# Design review: a minibinder against a Chitinivorax SH3-like domain-containing protein

The starting design was a 65-residue minibinder made of strands and a helix, and it had no reliably predicted position on its target, an SH3-like domain-containing protein from Chitinivorax.

Target sequence: MNSKHLLLLTKLLLSWLPACLPAAASALDFQSVAPGVAILRTAPSVQAKPIFVLSRATPLEVMLLDGDWAKVRDRDGTMGWLERKRLSTRSMVVVNLKRTVVRAKADESASVLFEVEKDVLLEALERPNSGWVKVRLQNGPVGFIRLNEIWGM

Starting design: MEYPYTFIFIFKFDEDGNLTIELILFKNGRVYRIEETYSGDLSDEEIERIALEFMEANTYSFRRR

Structure prediction before any mutation:
């Protein structure tokens, strides 16, 4: 049962890949949770089941805005709805590797300023440049991390 | 540097509707995880209050250390 259904689902997903149209790429807008918290729900209603409570500064991919609600996706691919007023344009990213480092310069040979683990929040201070992002640890130092080691921009 | 730190709070509902709160603290290159679970049917106001109180209580405690 499991392997047969798994193979069927895989084949269905693959058959849809050639029909992947480049429409509706608005999902590239990243925002973050405004001060306070946001309740992520299964539908755009205060009556809908809650999934997560997201803390301030959590980066989210905004998929759709609908009145007072936004459909968002988190780093793990979970989609849900939250109140639009709970979103901020502050550029935040989250570490997406089990462990990595933030360096003094945008260079692989630069000295390590500090170590970070998966889920650590960083504020992105600049657009990516040559695969590096200038970041600030909340209440802490500023340094550089590889773009492919973070999520949220 | 004095020991930079940050807090990540994850508030997750299980299939029974219980709220689990996980605190992830980065301090001096170390990661600390604390977890609590709250059972029952929680209103939106209770959810927000629990989340904000948990964050405040734990942020203050770690900041003073």

All structures and binding outcomes here are computed predictions, with no measured affinities behind them. Each trial made one mutation in the incumbent, the best design up to that point. Residues belong to the binder unless marked as the target's.

## The first strand and the far end of the helix

Trial 1 made F13->L in the first strand, where no contacts could yet be assigned. For this variant, the predicted strength of binding shrank. It also lacked a dependable pose, so no structural reason could be given.

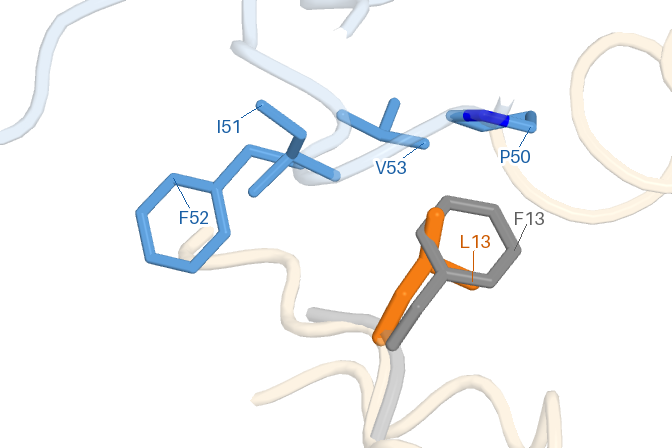
F13->L, with the old side chain in gray, the new one in orange, and target P50, I51, F52 and V53 in blue. These views use one predicted model apiece and draw its polar contacts as dashes; the discussion ignores those that don't recur across predictions.

Trial 2 made T59->E in the helix, again with no known contacts. Introducing it increased the predicted affinity, and the variant became the incumbent. The binder now had a defined pose, with a salt bridge from E59 to target R56. That charge pair, unavailable to threonine, probably helped locate the helix.

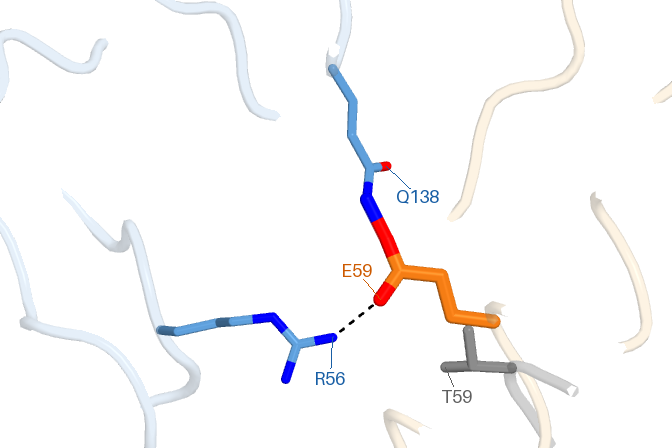
T59->E beside target R56 and Q138.

Trial 3 made F11->W, replacing a first-strand ring that rested against target V53 and S55. Under this mutation, modelled affinity went down. The binder could no longer be placed reliably, perhaps because the larger indole did not fit.

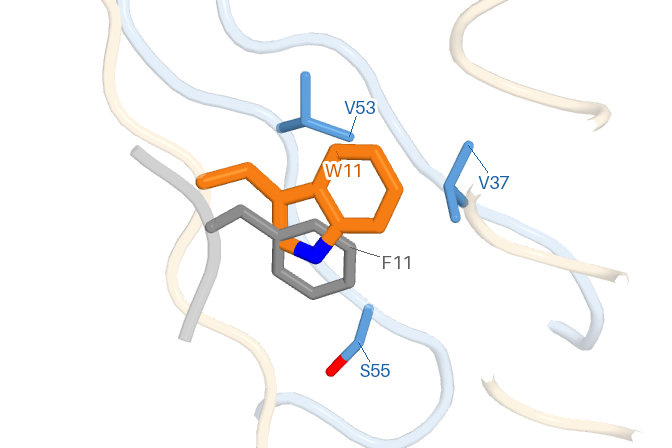
F11->W with target V37, V53 and S55.

Trial 4 made R64->V at a helix position with no lasting target contact. Set against the incumbent, its predicted binding was inferior. Valine made no lasting contact either, though the pose shifted. Its low helix propensity may have mattered, but the contacts offered no explanation.

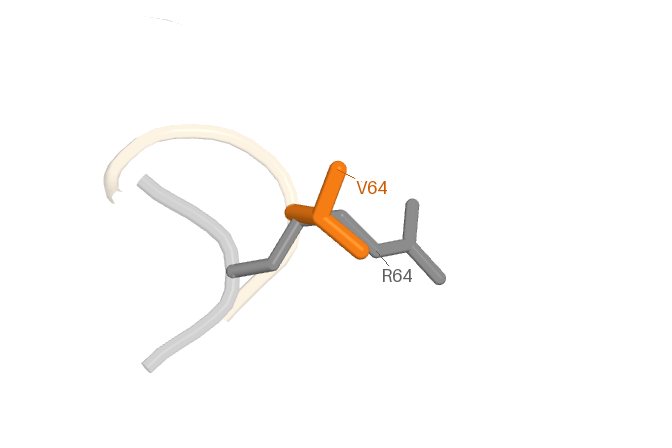
R64->V, with no target residue near enough to draw.

## The helix face

Trial 5 made E48->K, reversing the charge of a residue lying against target V37. The computed strength of binding shrank. Lysine reached both target V37 and I39, and the pose moved. The added packing did not account for a loss, so the positive charge was a plausible cause.

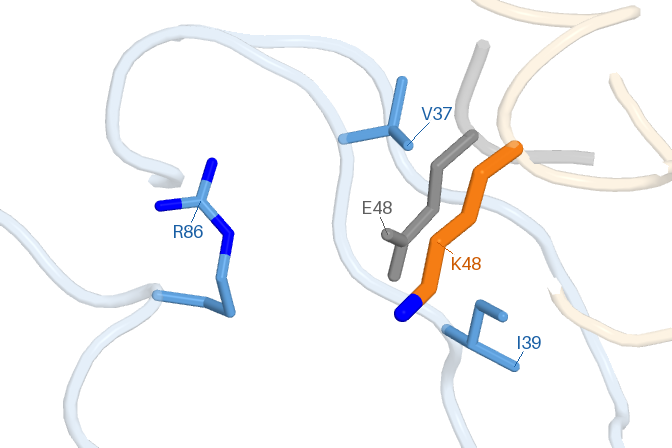
E48->K with target V37, I39 and R86.

Trial 6 made M55->Q, where methionine leaned on target S55 and R56. Introducing glutamine increased the expected affinity, and it was carried forward with E59. Q55 kept both contacts and added a hydrogen bond to the backbone of target R56. An amide of similar reach probably suited this polar spot better than a thioether.

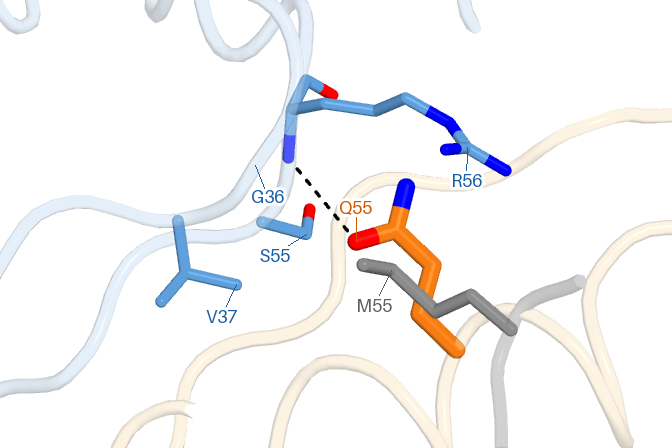
M55->Q among target G36, V37, S55 and R56.

## The first strand and the loop before it

Trial 7 made I8->W. Isoleucine sat against target T58, V94, D119 and L121, and shared a main-chain hydrogen bond with that aspartate. Under this mutation, predicted affinity went up sharply, and W8 joined the incumbent. Tryptophan touched the same residues, but now its side chain bonded to the backbone of target D119.

The pose also shifted. P4 gained contact with target N139 and G140, and Y5 paired its backbone with target Q138. In exchange, Y3 left target P141, and Y5 left target E115 and V120. The indole probably covered its patch more fully, although that effect could not be separated from the repositioning.

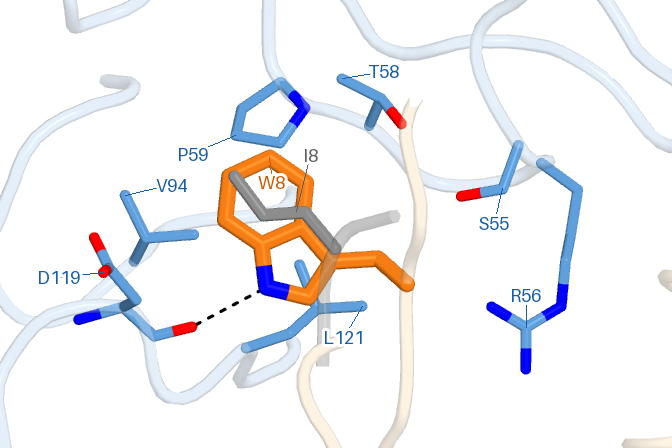
I8->W with nearby target residues including T58, V94, D119 and L121.

Trial 8 made P4->V in the loop, where proline met target L137, N139 and G140. Against the incumbent, modelled binding proved far inferior. Valine lost target N139, and Y5 lost its hydrogen bonds and packing with target Q138, though F13 gained packing against target I51. Proline's rigidity may have held its neighbor Y5 in place.

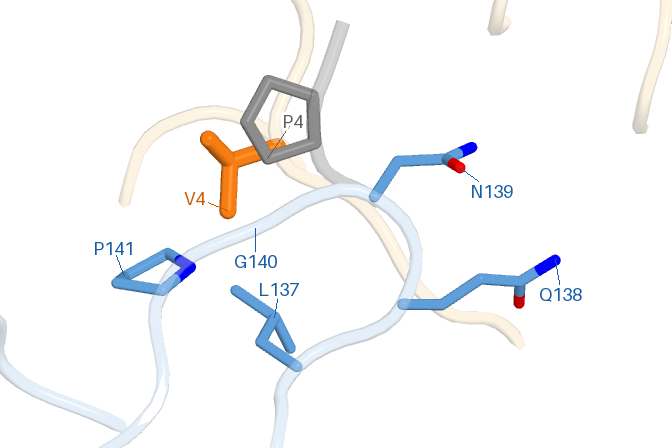
P4->V beside target residues L137 through P141.

Trial 9 made E2->L at a loop residue that only grazed target N139. The predicted strength of binding stayed about the same, and the incumbent was retained. Leucine lay more fully against target N139, but a hydrocarbon on a polar loop residue apparently added little.

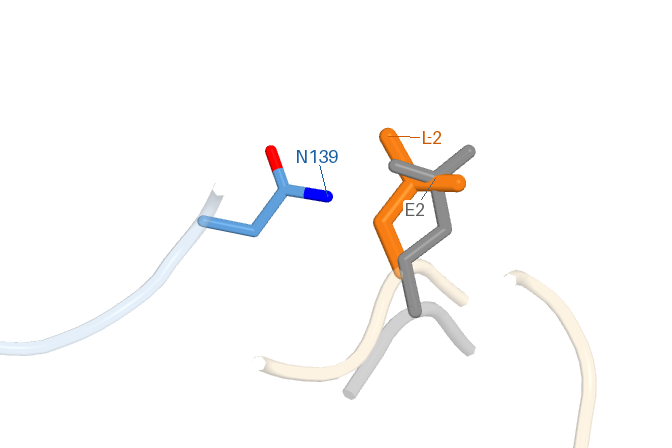
E2->L next to target N139.

Trial 10 made F11->M. In this incumbent, F11 both touched target V53 and paired with its backbone. Introducing methionine decreased the computed affinity. Both interactions survived, but A51 lost target V53, and F13 traded its backbone bond with target I51 for packing. Together with trial 3, this suggested that a phenyl ring fitted better than either a bulkier or a more flexible group.

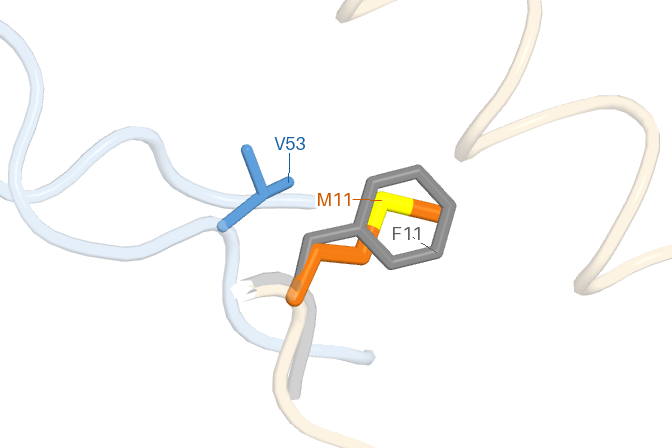
F11->M next to target V53.

Trial 11 made F13->D. The phenylalanine lay against target P50, F52 and V53, with a backbone bond to target I51. Under this mutation, expected affinity went down steeply. No dependable pose remained, probably because a small charged group was ill suited to that hydrophobic patch. Leucine had also fallen short in the starting design, pointing to a preference for the ring itself.

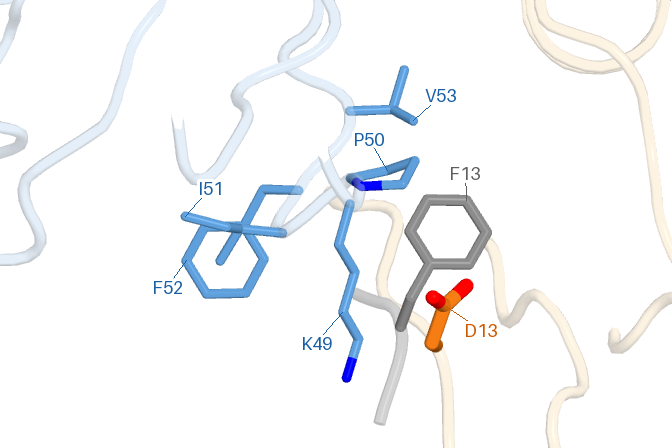
F13->D with target K49, P50, I51, F52 and V53.

## Along the helix

Trial 12 made E59->L at the glutamate salt-bridged to target R56. Compared with the incumbent, its predicted binding was far inferior. Leucine merely brushed the arginine, and Y5 lost its hold on target Q138, while F9 and E48 gained contact with target V37. Glutamate had now outperformed both threonine and leucine, most likely through its charge.

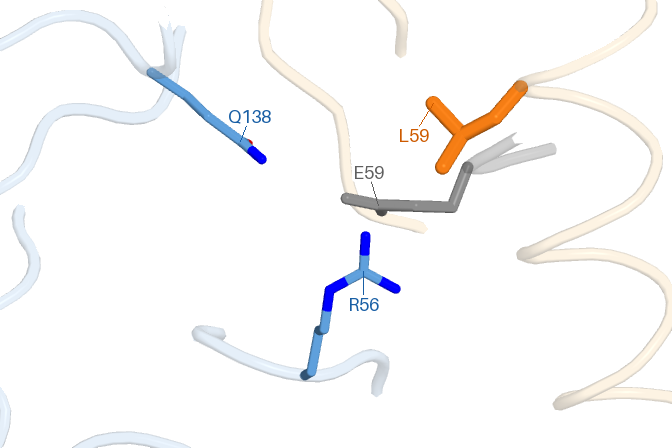
E59->L beside target R56 and Q138.

Trial 13 made E56->D, shortening a side chain with no persistent target contact. The modelled strength of binding held roughly level, and E56 stayed. Aspartate did not engage the target either, which presumably explained the tolerance.

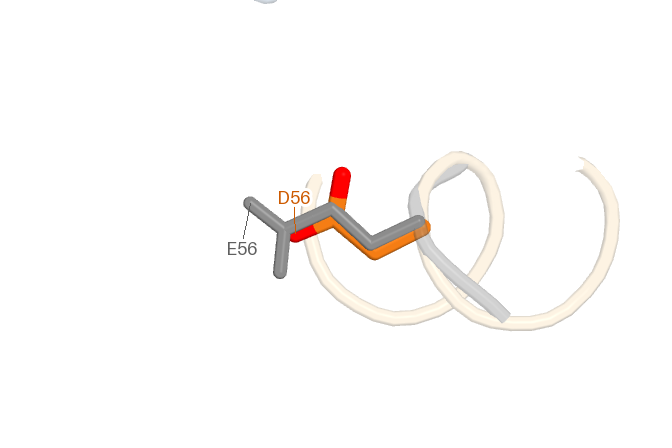
E56->D, with no target residue within drawing range.

Trial 14 made L52->N, where leucine covered target G36 and V37. Introducing asparagine greatly decreased the predicted affinity. N52 kept only target V37, while P4 lost target N139 and G140 and Y5 lost its backbone bond to target Q138. A polar amide probably seated the helix poorly on this nonpolar surface.

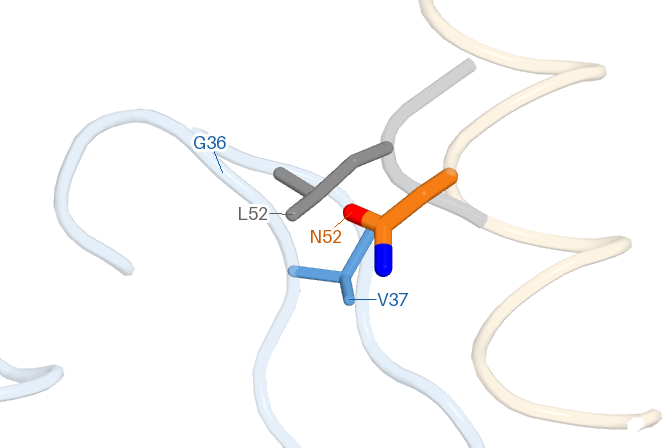
L52->N against target G36 and V37.

Trial 15 made D44->F at the aspartate that formed a salt bridge with target R41. Under this mutation, computed affinity dropped a long way. The ring found target P50, but the bridge was gone, along with the P4 contact to target N139 and the Y5 hydrogen bonds to target Q138. The new hydrophobic contact seemed a poor substitute for the charge pair.

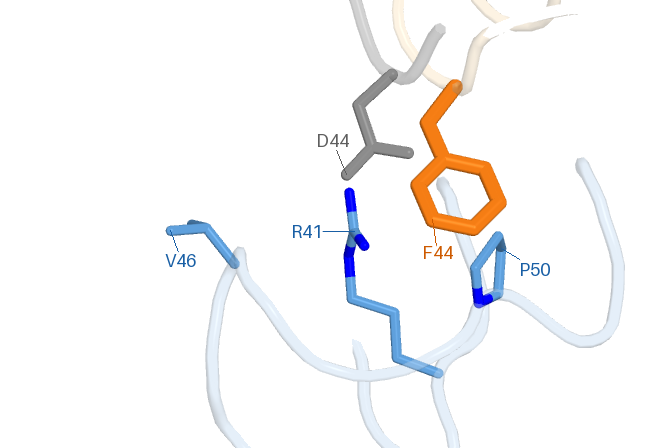
D44->F with target R41, V46 and P50.

## Strand and helix near the target's arginines

Trial 16 made F7->L in the first strand. F7 lay against target R56 and hydrogen-bonded to it through its own backbone. Set against the incumbent, the variant's predicted binding was far inferior. Leucine left the arginine and only skimmed target L121 and Q138. I10 lost target F52 and L54, and P4 lost target N139, though F13 gained packing against target I51. The ring may have supplied a cation–π interaction that leucine could not.

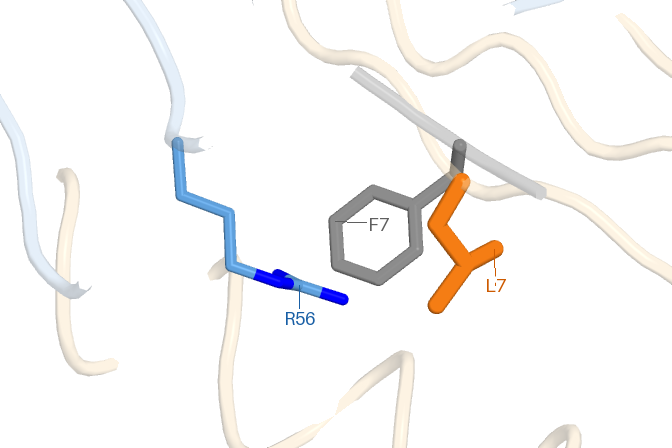
F7->L next to target R56.

Trial 17 made E48->R, where glutamate now lightly touched target V37 and I39. For this variant, the expected strength of binding shrank markedly. R48 sat close to the like-charged target R41. P4 lost target N139 and Y5 lost its hydrogen bonds to target Q138, while F13 again picked up packing against target I51. Repulsion was the likely cause, consistent with the earlier loss from lysine.

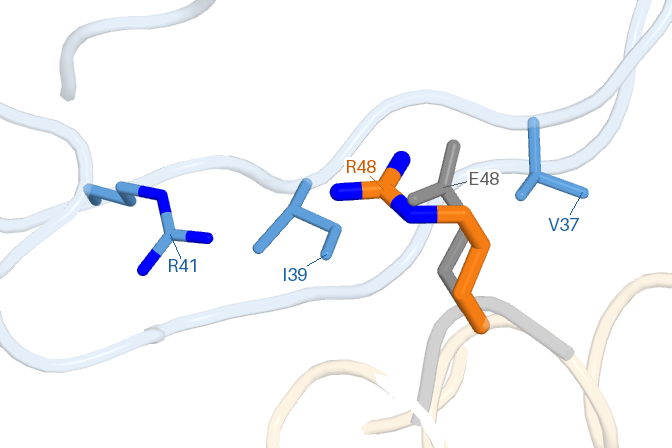
E48->R with target V37, I39 and R41.

## The interface as a whole

The best design was the incumbent from trial 7, carrying T59->E, M55->Q and I8->W. It was predicted to bind far better than the start, and its interface was modelled with confidence.

Final design: MEYPYTFWFIFKFDEDGNLTIELILFKNGRVYRIEETYSGDLSDEEIERIALEFQEANEYSFRRR

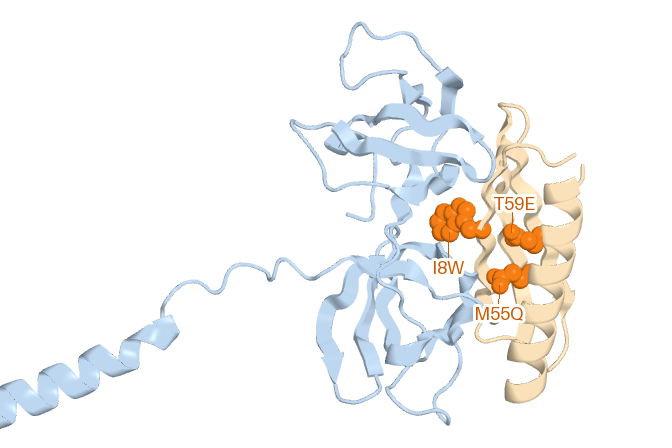
The final complex, with the target in pale blue, the binder in pale orange, and the side chains changed from the start as orange spheres.

The predictions favored a first strand that paired its backbone with the target, joining Y5, F9, F11 and F13 to target Q138, S55, V53 and I51, respectively. Along it they preferred aromatic side chains: phenylalanine at 7 against target R56, tryptophan at 8 on the patch around target V94 and L121, and phenylalanine at 11 and 13 around target V53. Proline was preferred at 4. Several of the largest predicted losses broke the bond between Y5 and target Q138, even from distant positions, making it a contact worth watching. The other strands added F26 on a hydrophobic patch and a salt bridge from R33 to target D119, neither of which was tested.

On the helix, the predictions favored acids at 44 and 59, facing target R41 and R56, with a hydrophobic leucine at 52 and a hydrogen-bonding glutamine at 55. Positions 2 and 56 tolerated the one change tried at each. The predictions argued against positive charge at 48, small polar residues at 13 or 52, a larger ring at 11, valine at 64, and trading either helix salt bridge for a hydrophobic side chain.